Student: The target is a CRM domain-containing protein from Verrucomicrobiota.

Target sequence: MSDGLNAKLPGPLLRRLKSMGQLLPPTLMIGKQGLSPEFMRSLDAELEGRELVKIKFTAFKAEKKELVKKLALDSSSHLVMRVGNVAVLYRQNSDAAKRRISG

Starting antibody Fv, each chain numbered sequentially: VH: DVQLQESGPSLVKPSQTLSLTCSVTGDKINFDARSWIRKFPGNRLEYMGYVDYGGKASYNPSLKSRISITRDTSKNQYYLDLNSVTTEDTATYYCANTMLAYWGQGTLVTVSA VL: DIVLTQSPATLSVTPGNSVSLSCRASQSVGRQLHWYQQKSHESPRLLIKYSSFRQSGIPSRFRGRGRGTRFRLSINSVETEDFGMYFCQQGNNDPWTFGGGTKLEIK

Tutor: All structures and binding effects here are computed, not measured.

Student: What does the first step, VL Y50H, F53K and W96V, do?

Tutor: Predicted affinity decreases sharply, so the starting design remains the parent. VL Y50 lies against target D44 and S75, VL F53 against S76 and R91, and VL W96 against P37. With all three replaced, no reliable pose emerges, and no single edit can be blamed.

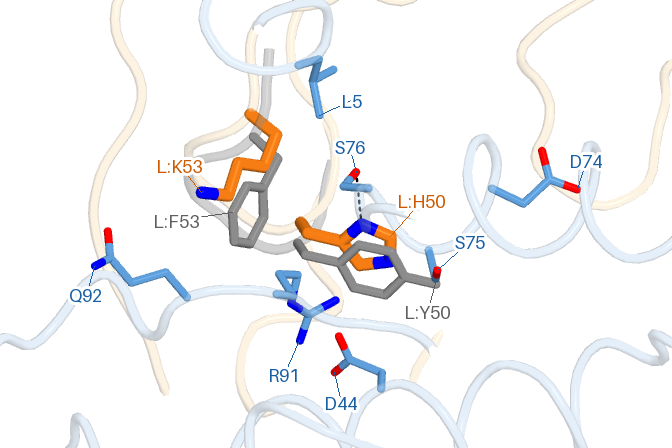
VL Y50H and F53K near target D44, S75, S76 and R91, with old side chains gray, new ones orange and target residues blue. Here and below, any dashes link polar atoms that lie close in one sampled model; the text counts only contacts that most of the models share.

Student: What about VH D52S, in CDR-H2?

Tutor: It is far superior by the score and becomes the parent. Aspartate only grazes target Q33, whereas serine packs and hydrogen-bonds there. VH F31 and A33 also gain backbone hydrogen bonds with target L35, so the benefit may come from better seating of both loops.

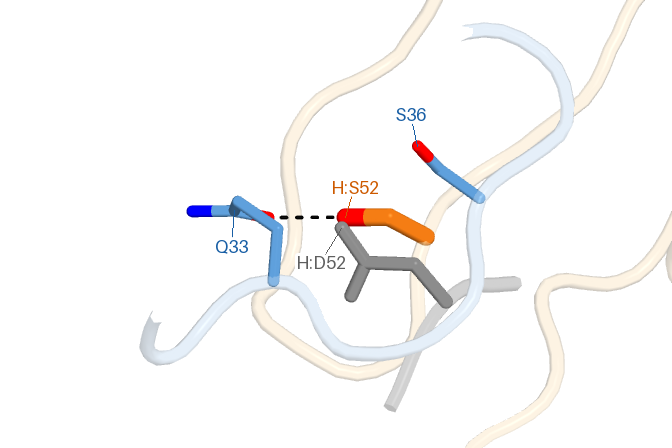
VH D52S with target Q33 and S36.

Student: And VH F31Y with VL S52R?

Tutor: Predicted affinity increases, and both carry forward. Tyrosine keeps the ring's packing on target F60, E63 and L67 and adds a hydrogen bond to E63. Unlike serine, arginine reaches the target's Q92 backbone and S94, despite the like-charged R91 nearby. Either edit could be responsible.

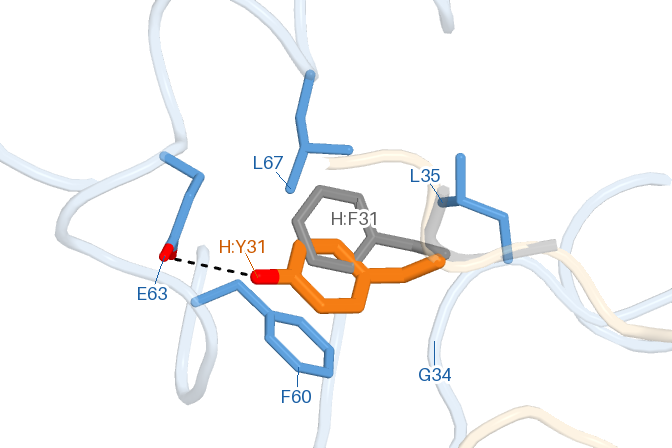
VH F31Y with target L35, F60, E63 and L67.

Student: How do VH Y31H and D32E fare?

Tutor: The score is essentially level, so the parent stays. Histidine retains the packing without the hydrogen bond to target E63, and glutamate preserves the salt bridge to target K70.

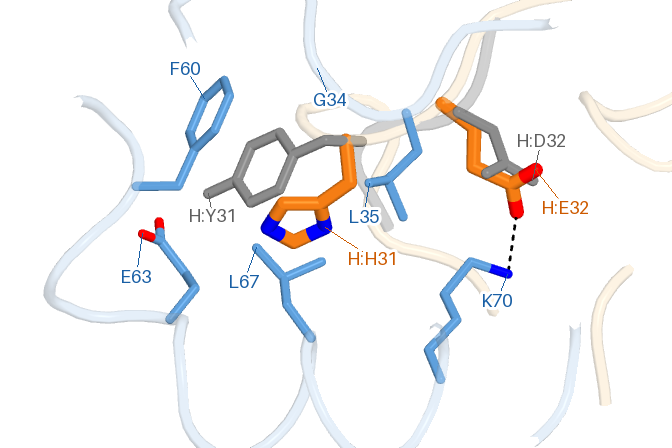
VH Y31H and D32E with target F60, E63, L67 and K70.

Student: What happens with VL Q32L, in CDR-L1?

Tutor: Predicted affinity decreases, and the edit is dropped. Glutamine hydrogen-bonds to target D44, while leucine only packs against D44 and R41. Losing a polar partner for that acid is a plausible cost.

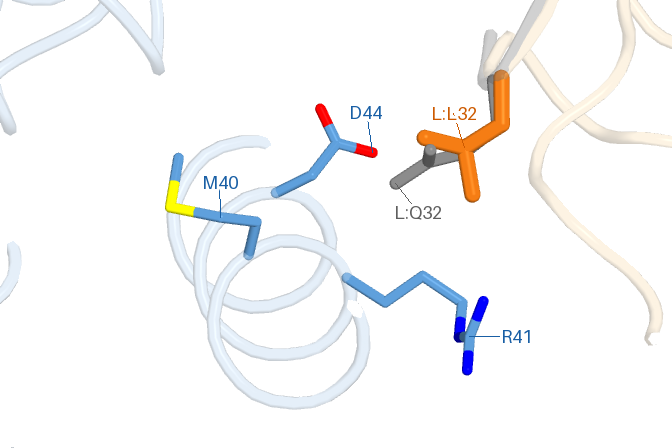
VL Q32L with target R41 and D44.

Student: And VH Y50F, in CDR-H2?

Tutor: This is far inferior to the parent by the score. Tyrosine rests on target P37, and removing just its hydroxyl leaves no dependable pose. That packing contact doesn't explain why the hydroxyl matters.

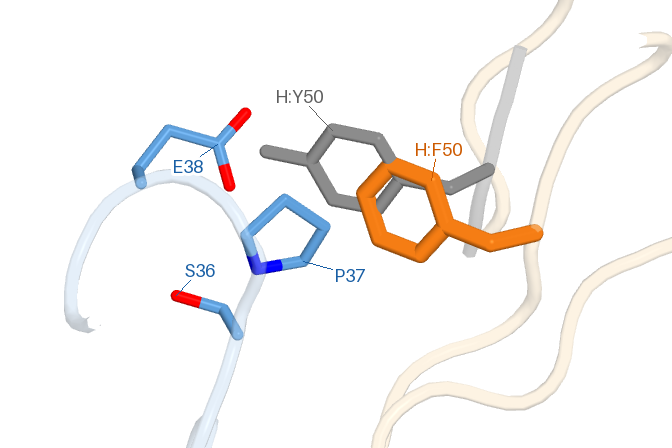
VH Y50F with target S36, P37 and E38.

Student: What if VL Q32L comes with VL N93S?

Tutor: The pair is inferior by the score and is discarded. Leucine again forfeits the hydrogen bond to target D44, and VL 93 makes no lasting contact with either side chain.

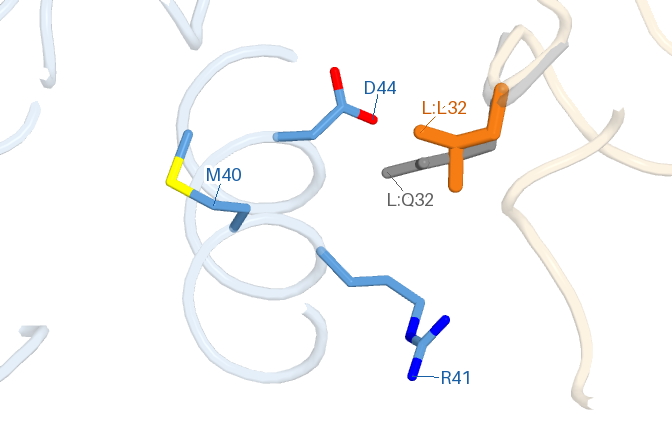
VL Q32L with target M40, R41 and D44.

Student: How about VH A33L and K56L with VL G91Q?

Tutor: Predicted affinity decreases greatly, and the parent stands. All three original residues make backbone hydrogen bonds: VH A33 to target L35, VH K56 to Q33 and VL G91 to R41. The lysine also pairs with target E38. The variant has no trustworthy pose, perhaps because of crowding or the lost charge.

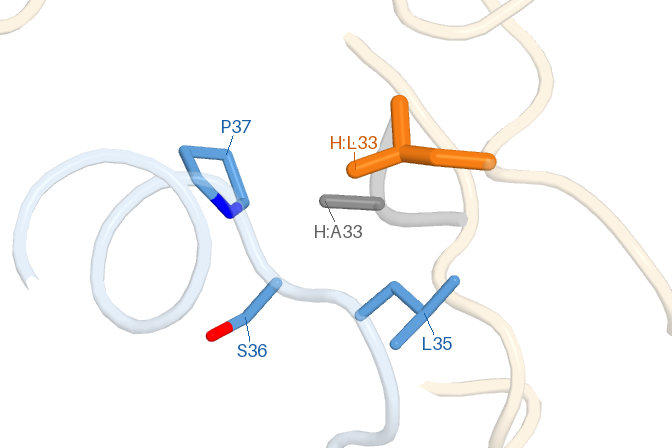
VH A33L with target L35, S36 and P37.

Student: What comes of VH Y31S and T98S?

Tutor: Predicted affinity decreases, so neither is kept. Both serines still hydrogen-bond to the target's L35 backbone, but VH 31 loses target E63, and VH 98, in CDR-H3, stops packing on target L35 and S36. The smaller side chains probably cover too little surface.

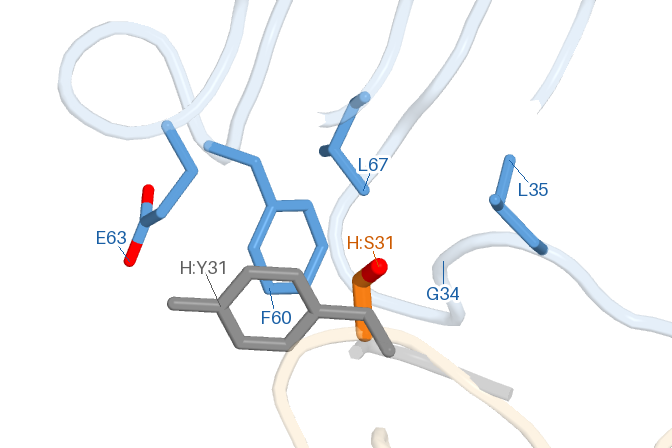
VH Y31S with target L35, F60, E63 and L67.

Student: And VH A33L and M99H with VL F53N?

Tutor: By the score, this is far inferior, and it is set aside. The pose shifts, and VH 31 and 33 both lose their backbone bonds to target L35. VH 99 leaves target M40, and VL 53 leaves R91 while hydrogen-bonding to S76. Both large losses involving A33L hint at limited room there, though neither isolates it.

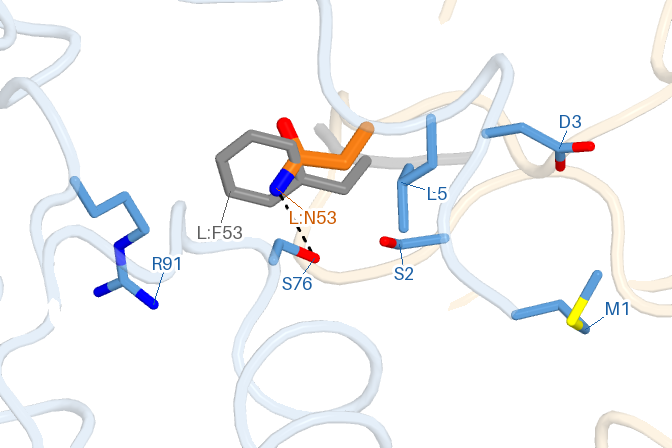
VL F53N with target S76 and R91.

Student: What do VL K49D and W96F do?

Tutor: Predicted affinity decreases steeply, leaving the parent in place. The framework lysine hydrogen-bonds to the target's L73 backbone, and the tryptophan covers target P37. No credible pose remains. Aspartate cannot donate that bond and may repel target D74, but the phenylalanine could also contribute.

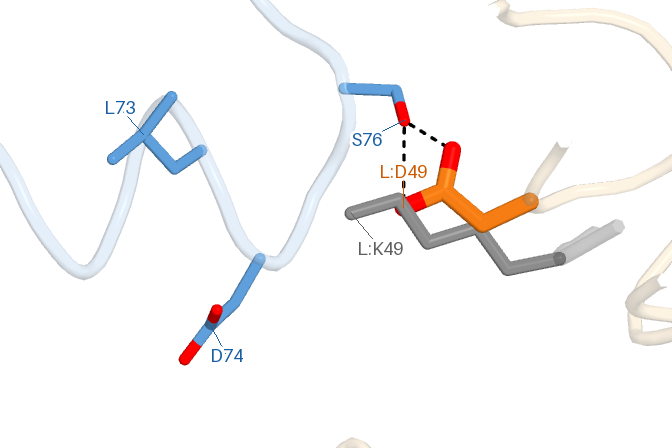
VL K49D with target L73, D74 and S76.

Student: What about VL Q32L, N92K and W96M together?

Tutor: This set is superior by the score and forms the new parent. Leucine packs on target D44 without the hydrogen bond, lysine skims R41 as asparagine did, and methionine takes over on P37. VL K49 gains a hydrogen bond to target S76. Since Q32L alone is inferior, the gain presumably depends on one or both CDR-L3 edits, though the contacts reveal little.

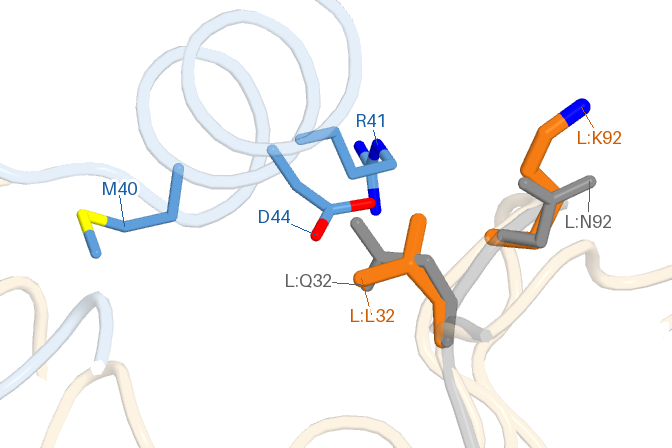
VL Q32L and N92K with target R41 and D44.

Student: How do VH N30M and T98F turn out?

Tutor: There is a large decrease in predicted affinity, and both are rejected. VH 30 loses its packing on target K70. Phenylalanine still touches target P37 but gives up threonine's hydrogen bond to L35 and packing on L35 and S36. CDR-H2 also loses backbone bonds to target Q33, suggesting the ring may be too bulky.

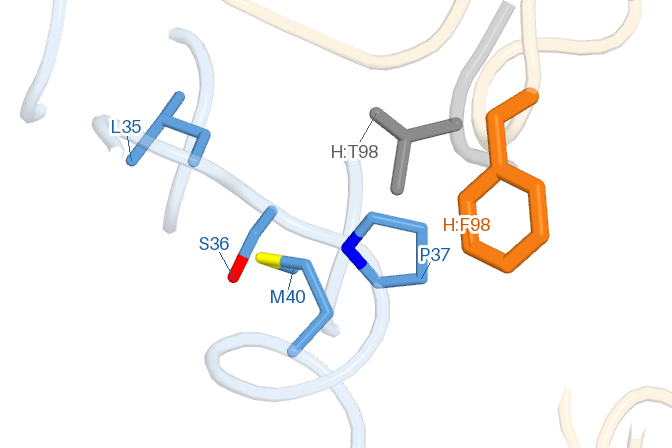
VH T98F with target L35, S36 and P37.

Student: And VH Y31I and T98V with VL Y50H?

Tutor: Predicted affinity holds about steady, so the parent is retained. Isoleucine keeps target F60 and L67 covered and adds packing on G34 and L35. Valine touches only target P37, losing the L35 hydrogen bond. Histidine trades target D44 and D74 for a hydrogen bond to S76. Gains and losses may cancel.

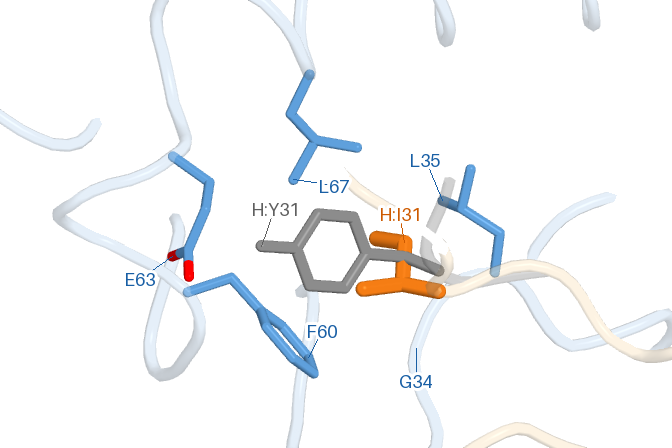
VH Y31I with target G34, L35, F60 and L67.

Student: What of VH R34M with VL G91A?

Tutor: Predicted affinity increases, making this the parent. Neither residue at VH 34 steadily contacts the target, and alanine keeps glycine's backbone bond to target R41. The effect may be indirect: VH Y31 gains packing on target L35 and a hydrogen bond to E66, and VH Y50 reaches target S36.

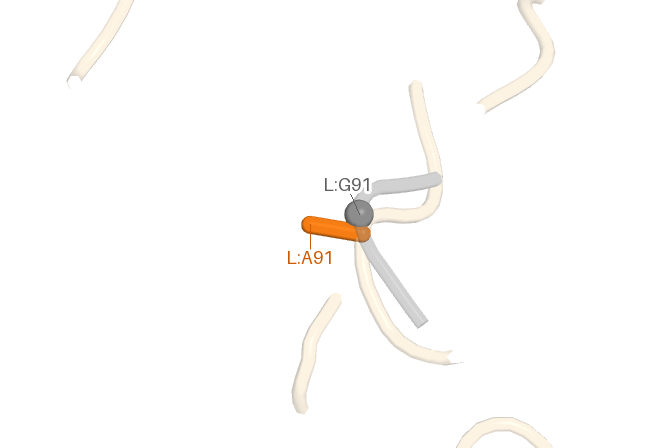
Close-up of VL G91A, with no target residue near enough to be drawn.

Student: And VH N30R with S52D?

Tutor: The score barely moves, and the parent stays. Arginine loses asparagine's hydrogen bond to target E66. Aspartate now packs and hydrogen-bonds with target Q33 just as serine does, suggesting that this contact matters more than which residue supplies it.

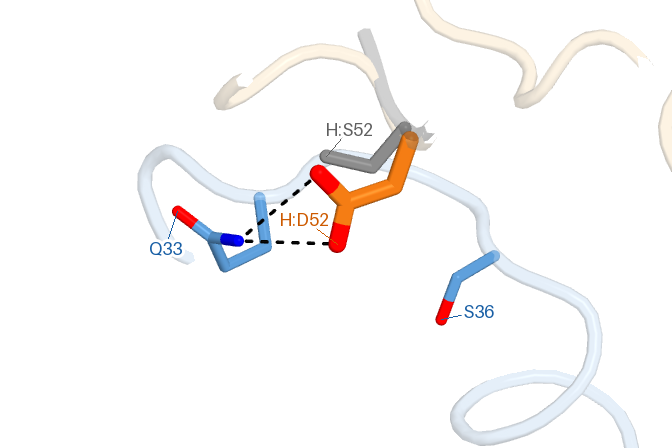
VH S52D with target Q33 and S36.

Student: What about VH N30R, S52T and K56D?

Tutor: Predicted affinity is about unchanged, so none is adopted. Arginine again has no stable contact, while threonine and aspartate both pack and hydrogen-bond with target Q33. A positive charge at VH 56 seems dispensable here.

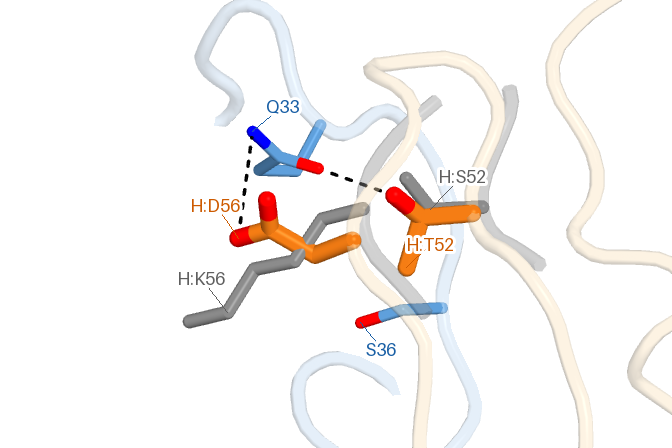
VH S52T and K56D with target Q33 and S36.

Student: Which design is best overall, and what does this target want?

Tutor: The best carries VH F31Y, R34M and D52S, and VL Q32L, S52R, G91A, N92K and W96M. It is far superior to the start by the score, with a confidently modelled interface.

Its sequence: VH: DVQLQESGPSLVKPSQTLSLTCSVTGDKINYDAMSWIRKFPGNRLEYMGYVSYGGKASYNPSLKSRISITRDTSKNQYYLDLNSVTTEDTATYYCANTMLAYWGQGTLVTVSA VL: DIVLTQSPATLSVTPGNSVSLSCRASQSVGRLLHWYQQKSHESPRLLIKYSRFRQSGIPSRFRGRGRGTRFRLSINSVETEDFGMYFCQQAKNDPMTFGGGTKLEIK

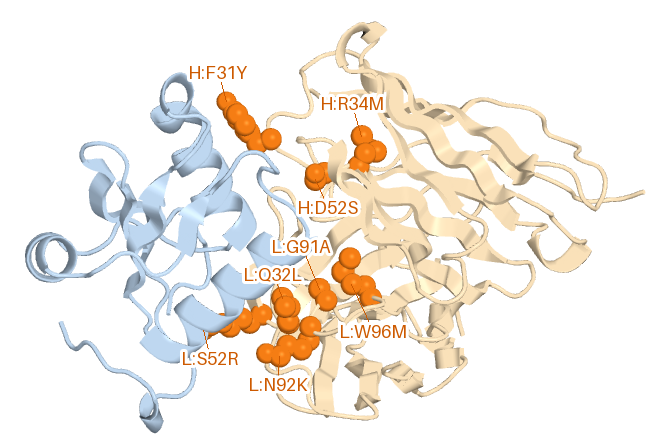
The final complex, with the target pale blue, the binder pale orange and side chains that differ from the start as orange spheres.

Tutor: The predictions favor a close fit along target Q33 to P37. That means a small polar residue at VH 52 bonding to Q33, tyrosine at VH 50 against P37, and probably alanine at VH 33 and threonine or a similar size at VH 98. VH 31 suits a substantial side chain over target F60 and L67, and methionine serves at VL 96 on P37.

Around that core, the favored design pairs VH D32 with target K70, VL R31 with E48 and VL D94 with R41. VL K49 bonds to the target's L73 backbone, and rings at VL 50 and 53 cover target S75 and S76.

The clearest edits to avoid are VH Y50F and, on its own, VL Q32L. Bulk at VH 33 or 98, serine at VH 31 and an acid at VL 49 also look unfavorable, though that evidence comes only from combined edits.